Scientist: How does a helical binder grip a site where exposed aromatic and aliphatic side chains sit among charges of both signs? The target is the UPF0102 protein BerOc1_01369 from Desulfovibrionaceae, and the binder is a 68-residue miniprotein.

Target: MGFLTKLLSGRSKGGRPEHRGSPGEDAAAHHLKAQGYKVLDRNWRFHQWELDLVCRHRDTVVFVEVKTRRAGAMGAPGEALTRRKQARLIKAASHYLTAHDLWDEPCRFDLASVTDTGASLIVEIEENVFQLDGQRA

Starting binder: MSEDEEELRILLEFVENLPEDMKKKFEEEAKNAPEGELEDVFLRIVKDQLQSVRERRRRRRRRRRRRR

Co-folded model of the target and the binder:
């Protein structure tokens, strides 16, 4: 029942290494590095705010949400990032920008879709998935 | 305290940490918005700032030397 308490306490740490994330996040990070991104933070948490990967590409700060699914599952790309998730990510990014004094840097939000084939993890990156700065105001 | 009251408190606390011009803009628009719309006001201000920074940064790279 503690609505925000679950977010706060559930994320504090139950014997967590920062590296206990998912193989999908590892695969995404490696893929992004190969594409010329520098990974600034992984699994960044501050109170209820969570960011999977924070990267730098050229002069842009890139917040990357990682979604892993098994091959053959019925994909629902639109369901990966709902309006609620978008709002939470924008809030989390705002905290990150404040904490690191990055408000003067351009930024964007990307989705890393990781498909687990059993034998490998296939990463696909979709840029600007929230349409924050797309075609409208 | 209700869930809605706690969410609002968290939002207002976060606004205090924004750059001063964003904070002032939120405060002015919040005066004219119903409480149920404050999250949307916040999100719009942030989205506008992110867009503005992108546009300003591209121009500043060429005009940092007062070439306007």
């Amino acid at each position: 029942m503690g609505f925000l308490t679950k977010l706060l306490s559930g994320r504090s740490k139950g014997g967590r290494p920062e590296h206990r994330g998912s193989p999908g996040e590892d695969a995404a990070a490696h893929h992004l590095k190969a594409q010329g991104y520098k990974v600034l933070d992984r699994n960044w948490r501050f109170h209820q705010w969570e960011l999977d990967l924070v990267c730098r590409h050229r002069d842009t700060v890139v917040f990357v949400e990682v979604k892993t699914r098994r091959a053959g599952a019925m994909g629902a790309p639109g369901e990966a990032l709902t309006r609620r998730k978008q709002a939470r990510l924008i809030k989390a990014a705002s905290h990150y920008l404040t904490a690191h004094d990055l408000w003067d840097e351009p930024c964007r939000f990307d989705l890393a879709s990781v498909t687990d084939t059993g034998a490998s993890l296939i990463v696909e990156i979709e840029e600007n998935v929230f349409q924050l700065d797309g075609q409208r105001a | 305290m209700s869930e809605d009251e706690e969410e609002l408190r968290i939002l207002l606390e976060f606004v205090e940490n924004l750059p001063e011009d964003m904070k002032k803009k939120f405060e002015e628009e919040a005066k004219n918005a119903p409480e149920g719309e404050l999250e949307d006001v916040f999100l719009r201000i942030v989205k506008d700032q992110l867009q503005s920074v992108r546009e300003r940064r591209r121009r500043r790279r060429r005009r940092r030397r007062r070439r306007r």

Colleague: It has to cover the greasy patches without stranding charges away from water. Every structure and binding effect here is computed, a presumably reasonable guess rather than a measurement. Each mutant carries one swap in the binder and is compared with the working design, the best so far.

Scientist: Binder P19, in the loop after helix 1, rests on target W103. In the model, does P19L tighten or loosen the complex?

Colleague: It loosens it greatly, leaving no reliable pose. Proline's rigid ring probably shapes the loop against the tryptophan in a way leucine cannot.

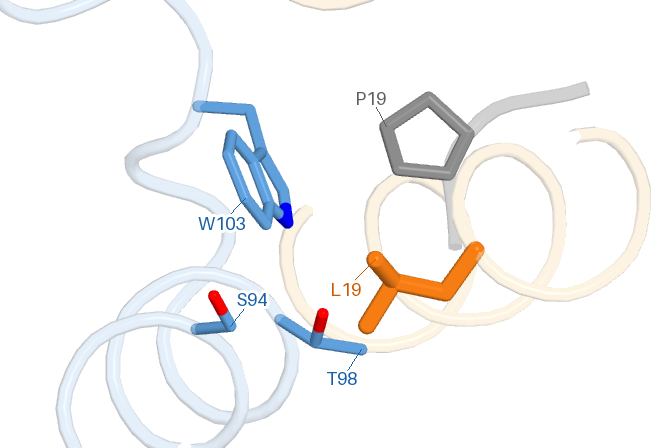
P19L overlaid on the earlier pose near target S94, T98 and W103, with the old side chain gray, the new orange and target residues blue. The close-ups each come from a single predicted structure, whose polar contacts are dashed; only those that persist from model to model count as bonds in the text.

Scientist: V53, in helix 3, lies against target D104, E105 and P106. Is V53K predicted to favour binding or disfavour it?

Colleague: To disfavour it strongly. Lysine hydrogen-bonds to the target's W103 backbone and still touches D104, but loses E105 and P106, while binder L50 leaves W103. Despite the nearby acids, compact shape seems to matter more than positive charge.

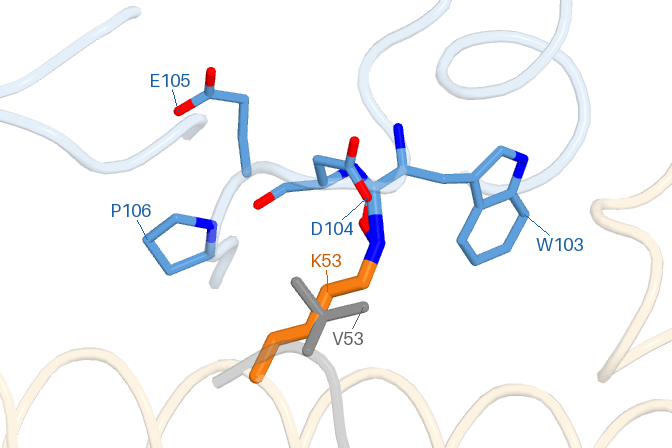
V53K with target W103, D104, E105 and P106.

Scientist: N17, in helix 1, only grazes target T98. Would N17E be a step backward?

Colleague: No, a predicted step forward, and it joins the working design. Glutamate also just grazes T98, so the contacts don't explain the gain.

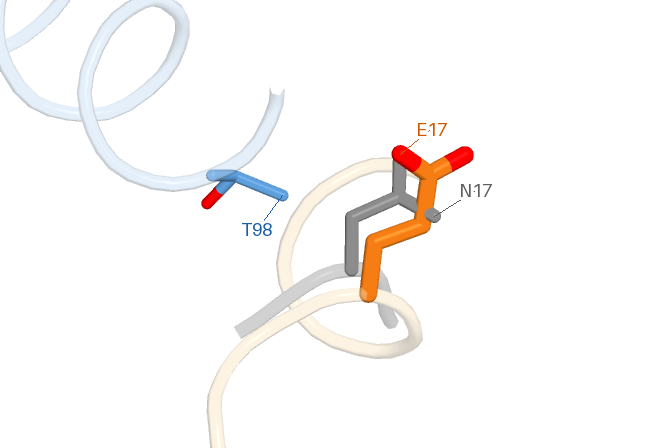
N17E with target T98.

Scientist: Q49, in helix 3, leans on target W103. Should I expect Q49H to boost binding?

Colleague: No, expect little change, so Q49 stays. Histidine keeps that contact and adds a hydrogen bond to the W103 backbone. That bond may merely replace one with water.

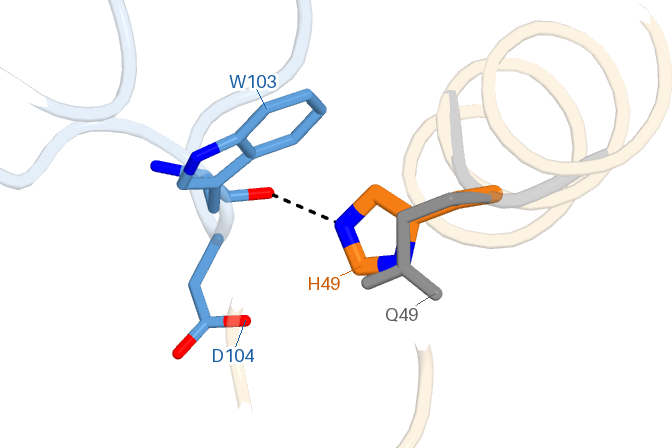
Q49H with target W103 and D104.

Scientist: F14, in helix 1, covers target S94, H95 and T98. Is complex formation favoured or disfavoured by F14N?

Colleague: Disfavoured, in the prediction. Asparagine touches target W49 and K91 and hydrogen-bonds to H95, and binder E17 picks up H95 and T98. These contacts apparently cannot replace a broad ring lying on the target helix.

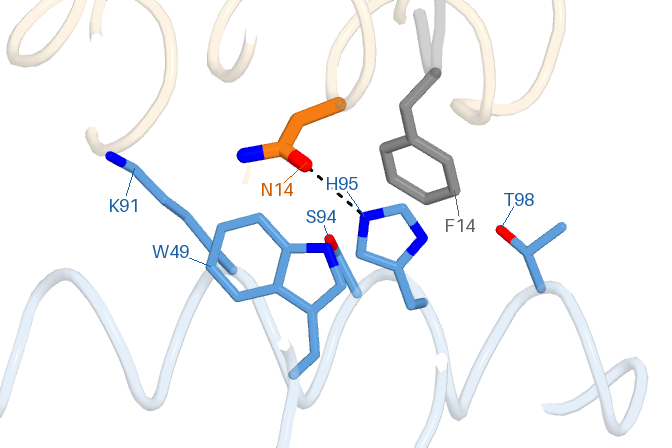
F14N with target W49, K91, S94, H95 and T98.

Scientist: R54, in helix 3, touches target P106 and hydrogen-bonds to N128. Does R54E look favourable or unfavourable for binding?

Colleague: Neither; it looks neutral, and R54 stays. Glutamate loses the hydrogen bond and scarcely reaches P106. Binder R61 loses its salt bridge to target D59, while binder R57 gains contact there. These polar contacts are probably easy to trade.

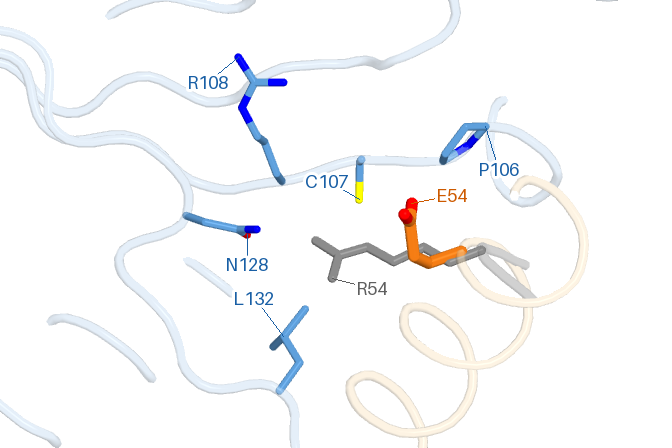
R54E with target P106, C107, R108, N128 and L132.

Scientist: K47, in helix 3, sits against target I90 and L132. Does K47M tighten or loosen the modelled complex?

Colleague: It tightens it, so the working design now carries N17E and K47M. Methionine touches the same pair, plausibly offering similar reach without putting a charge beside greasy residues. Elsewhere, binder D4 and E7 gain salt bridges to target R84 and R88, and binder L18 eases off W103, so the benefit may not be purely local.

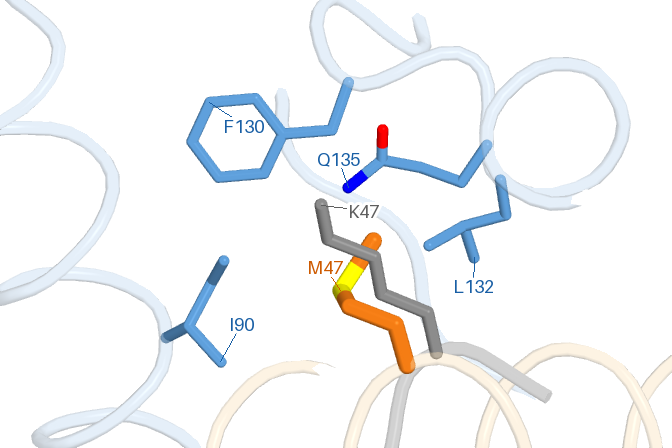
K47M with target I90, F130, L132 and Q135.

Scientist: I10, in helix 1, nestles against target F46, H47 and W49. Does I10V favour binding or disfavour it?

Colleague: Neither, the model suggests, and I10 stays. Valine keeps those partners, though binder L50 loses target L132. A slightly smaller branched hydrocarbon seems sufficient.

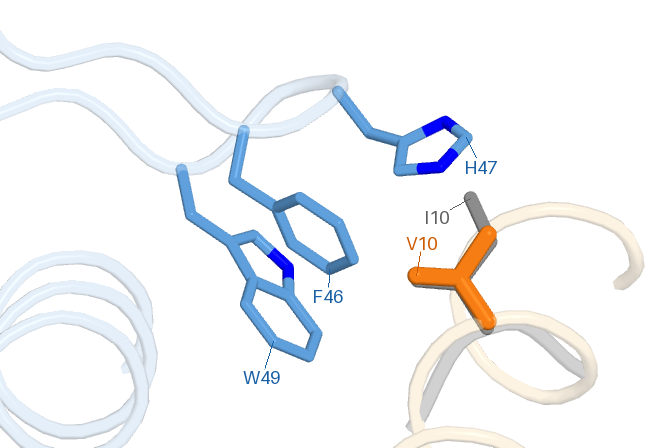
I10V with target F46, H47 and W49.

Scientist: Would I10E, facing those same rings, be a step backward?

Colleague: Yes, predicted binding worsens. Glutamate abandons the rings and hydrogen-bonds to target Q48. The pose shifts, and binder D4 and E7 lose their salt bridges to target R84, R88 and K91. Together with valine, this suggests the patch needs a nonpolar partner.

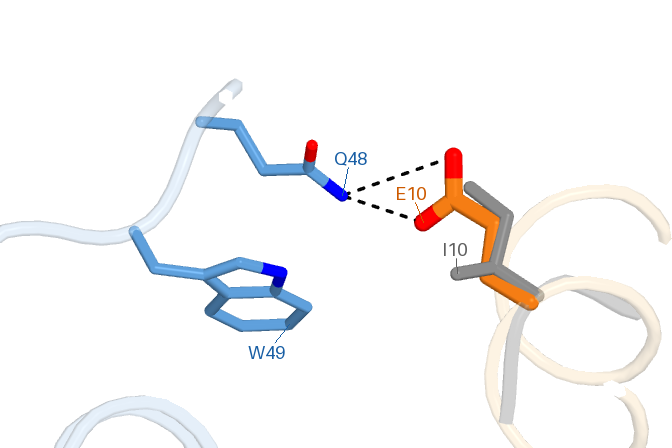
I10E with target Q48 and W49, the old binder overlaid on the new pose.

Scientist: Next door, L11 contacts target W49 and K91. Should I expect L11Q to boost binding?

Colleague: No, expect a decline. Glutamine keeps K91 but loses W49, as does binder F14. An amide is probably a poorer cover for the tryptophan than leucine.

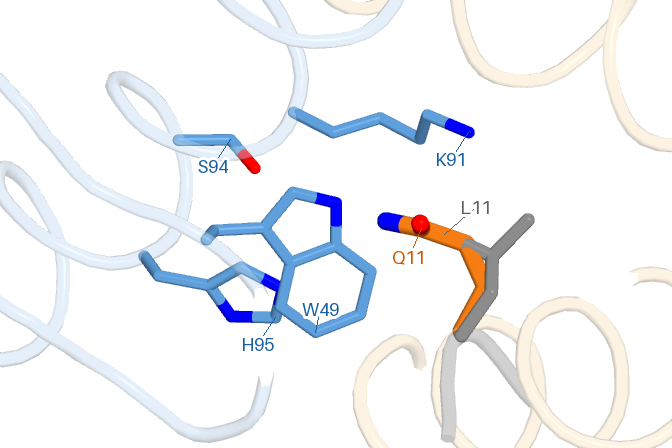
L11Q with target W49, K91, S94 and H95.

Scientist: E55, in helix 3, has no lasting contact with the target. Is complex formation favoured or disfavoured by E55M?

Colleague: Neither; formation looks unaffected in the model, so E55 stays. Methionine reaches target D133, and binder R54 gains a hydrogen bond to the target's C107 backbone. An acidic residue presumably offers methionine little greasy surface to bury.

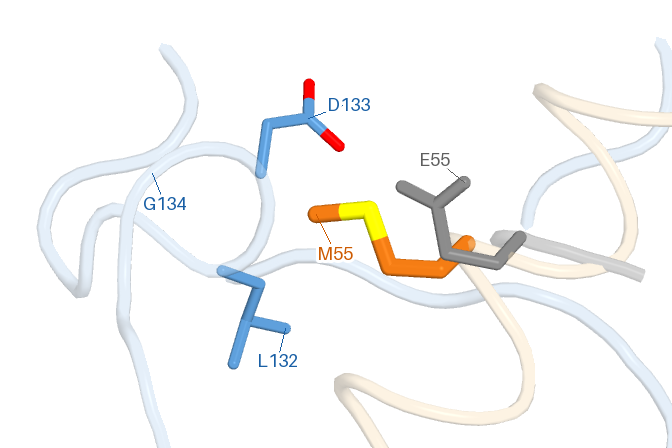
E55M with target L132, D133 and G134.

Scientist: E7, in helix 1, hydrogen-bonds to target W49 and forms salt bridges with R88 and K91. Say whether E7F is predicted to be favourable or unfavourable.

Colleague: Very unfavourable. Phenylalanine lies against target Q48 and W49 but cannot make those polar bonds. Binder L11 also loses W49 and K91, and binder D4 loses R84. The carboxylate probably holds this end of the helix in place.

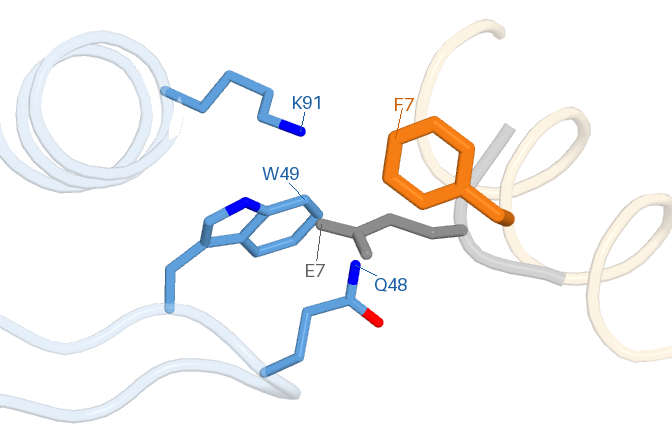
E7F with target Q48, W49 and K91, the old binder overlaid on the new pose.

Scientist: E13, also in helix 1, makes no consistent target contact. In the model, does E13G tighten or loosen the complex?

Colleague: It loosens it. Glycine makes no steady contact either, yet binder D4 loses target R84, and binder L50 and Q51 lose target L132. Glycine's flexibility may destabilize the helix, an indirect cost.

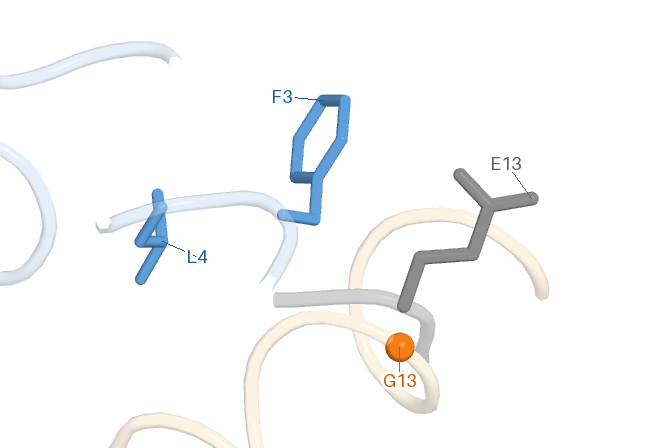
E13G with target F3 and L4.

Scientist: Back to V53, against target D104, E105 and P106. Does V53L favour or disfavour predicted binding?

Colleague: It strongly disfavours it. Leucine keeps D104 and E105 but loses P106, just as lysine does, and binder F14 and L50 lose target W49 and L132, respectively. Both replacements are longer than valine, which suggests limited room.

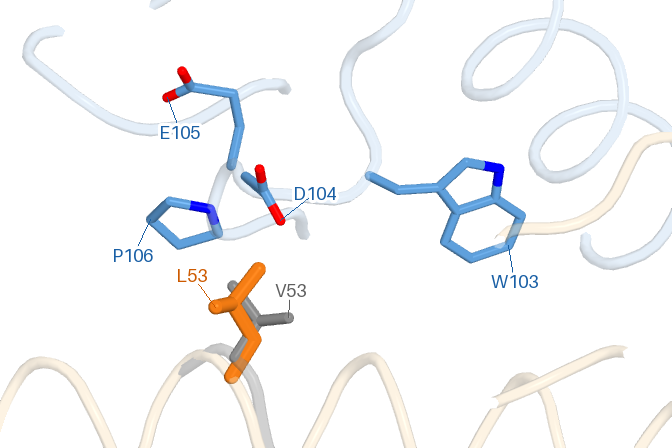
V53L with target W103, D104, E105 and P106.

Scientist: L18, in the loop, only brushes target T98 and W103. Would L18S be a step backward?

Colleague: Yes, predicted binding worsens sharply, and no dependable pose remains. Such light contacts don't explain that. Leucine may instead support the binder's own fold, which a small polar serine could undermine.

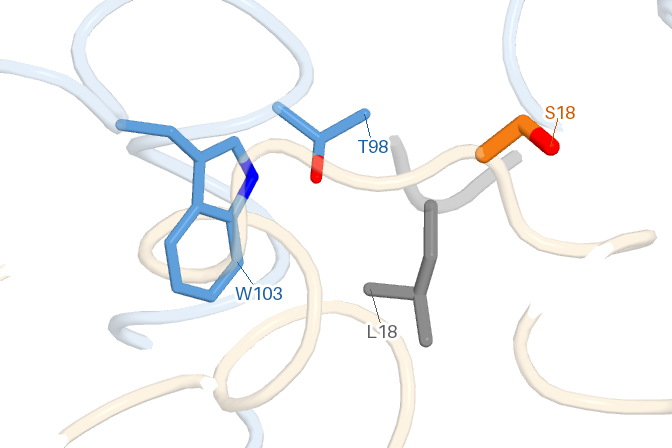
L18S overlaid on the earlier pose near target T98 and W103.

Scientist: L50, in helix 3, fits among target W103, C107, F109 and L132. Should I expect L50I to boost binding?

Colleague: No, expect about the same, so L50 stays. Isoleucine keeps only C107 and F109, and binder M47 shifts from L132 to F109. This nonpolar patch seems able to accommodate either isomer.

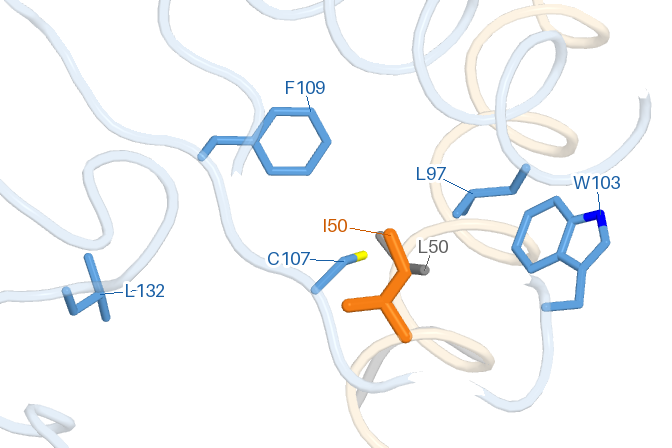
L50I with target L97, W103, C107, F109 and L132.

Scientist: Q51, beside it, touches target L132 and D133 and hydrogen-bonds to the L132 backbone. Is complex formation favoured or disfavoured by Q51L?

Colleague: Neither, by prediction, and Q51 stays. Leucine retains only the contact with L132. Greasy packing may offset the lost hydrogen bond, or that bond may be worth little.

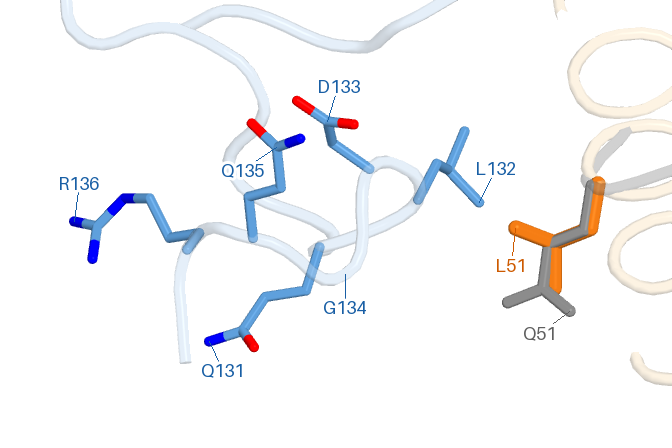
Q51L with target Q131, L132, D133 and Q135.

Scientist: E17, in helix 1, still just skims target T98. Is E17H favourable or unfavourable for binding?

Colleague: Neither; it looks neutral in the model, so E17 stays. Histidine meets F3 and L4 near the target's N-terminus, to no evident advantage. Since it does about as well as glutamate, negative charge seems inessential here.

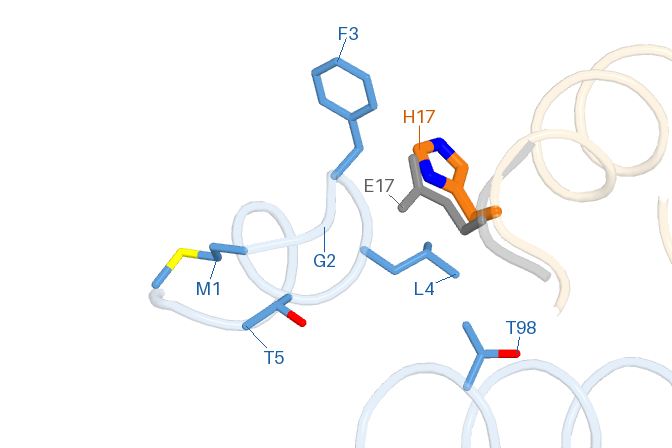
E17H with target F3, L4 and T98.

Scientist: Which design comes out best overall?

Colleague: The one carrying N17E and K47M, which has a confident modelled interface and is predicted to bind far better than the start.

Final binder: MSEDEEELRILLEFVEELPEDMKKKFEEEAKNAPEGELEDVFLRIVMDQLQSVRERRRRRRRRRRRRR

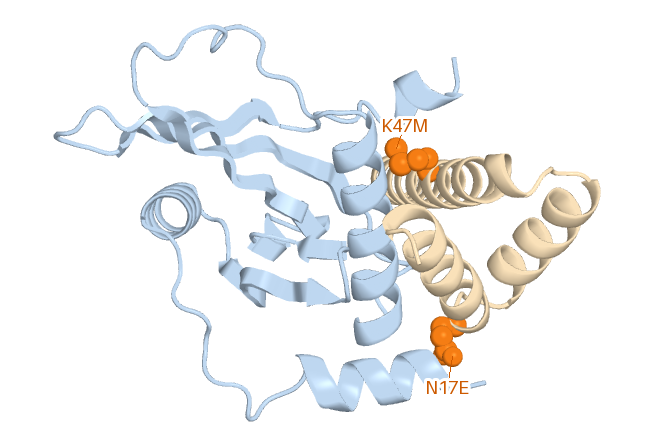
The final complex, with the target pale blue, the binder pale orange and the side chains changed by N17E and K47M as orange spheres.

Scientist: So what does this target want from a binder?

Colleague: The predictions favour nonpolar cover with well-placed charges. In binder helix 1, that means an acid at 7 for target W49, R88 and K91, isoleucine or valine at 10 for the aromatic patch, leucine at 11 for W49, and phenylalanine at 14 over S94, H95 and T98. Glutamate or histidine does better than asparagine at 17. The binder's loop should keep L18 and P19 beside target W103.

In helix 3, they favour methionine over lysine at 47 against target I90 and L132, leucine or isoleucine at 50 against C107 and F109, and compact valine at 53 against P106. Binder positions 49, 51, 54 and 55 tolerate the swaps tried, without gain.

They argue against polar replacements at 10, 11, 14 and 18, an aromatic ring at 7, glycine at 13, losing the proline at 19, and longer side chains at 53.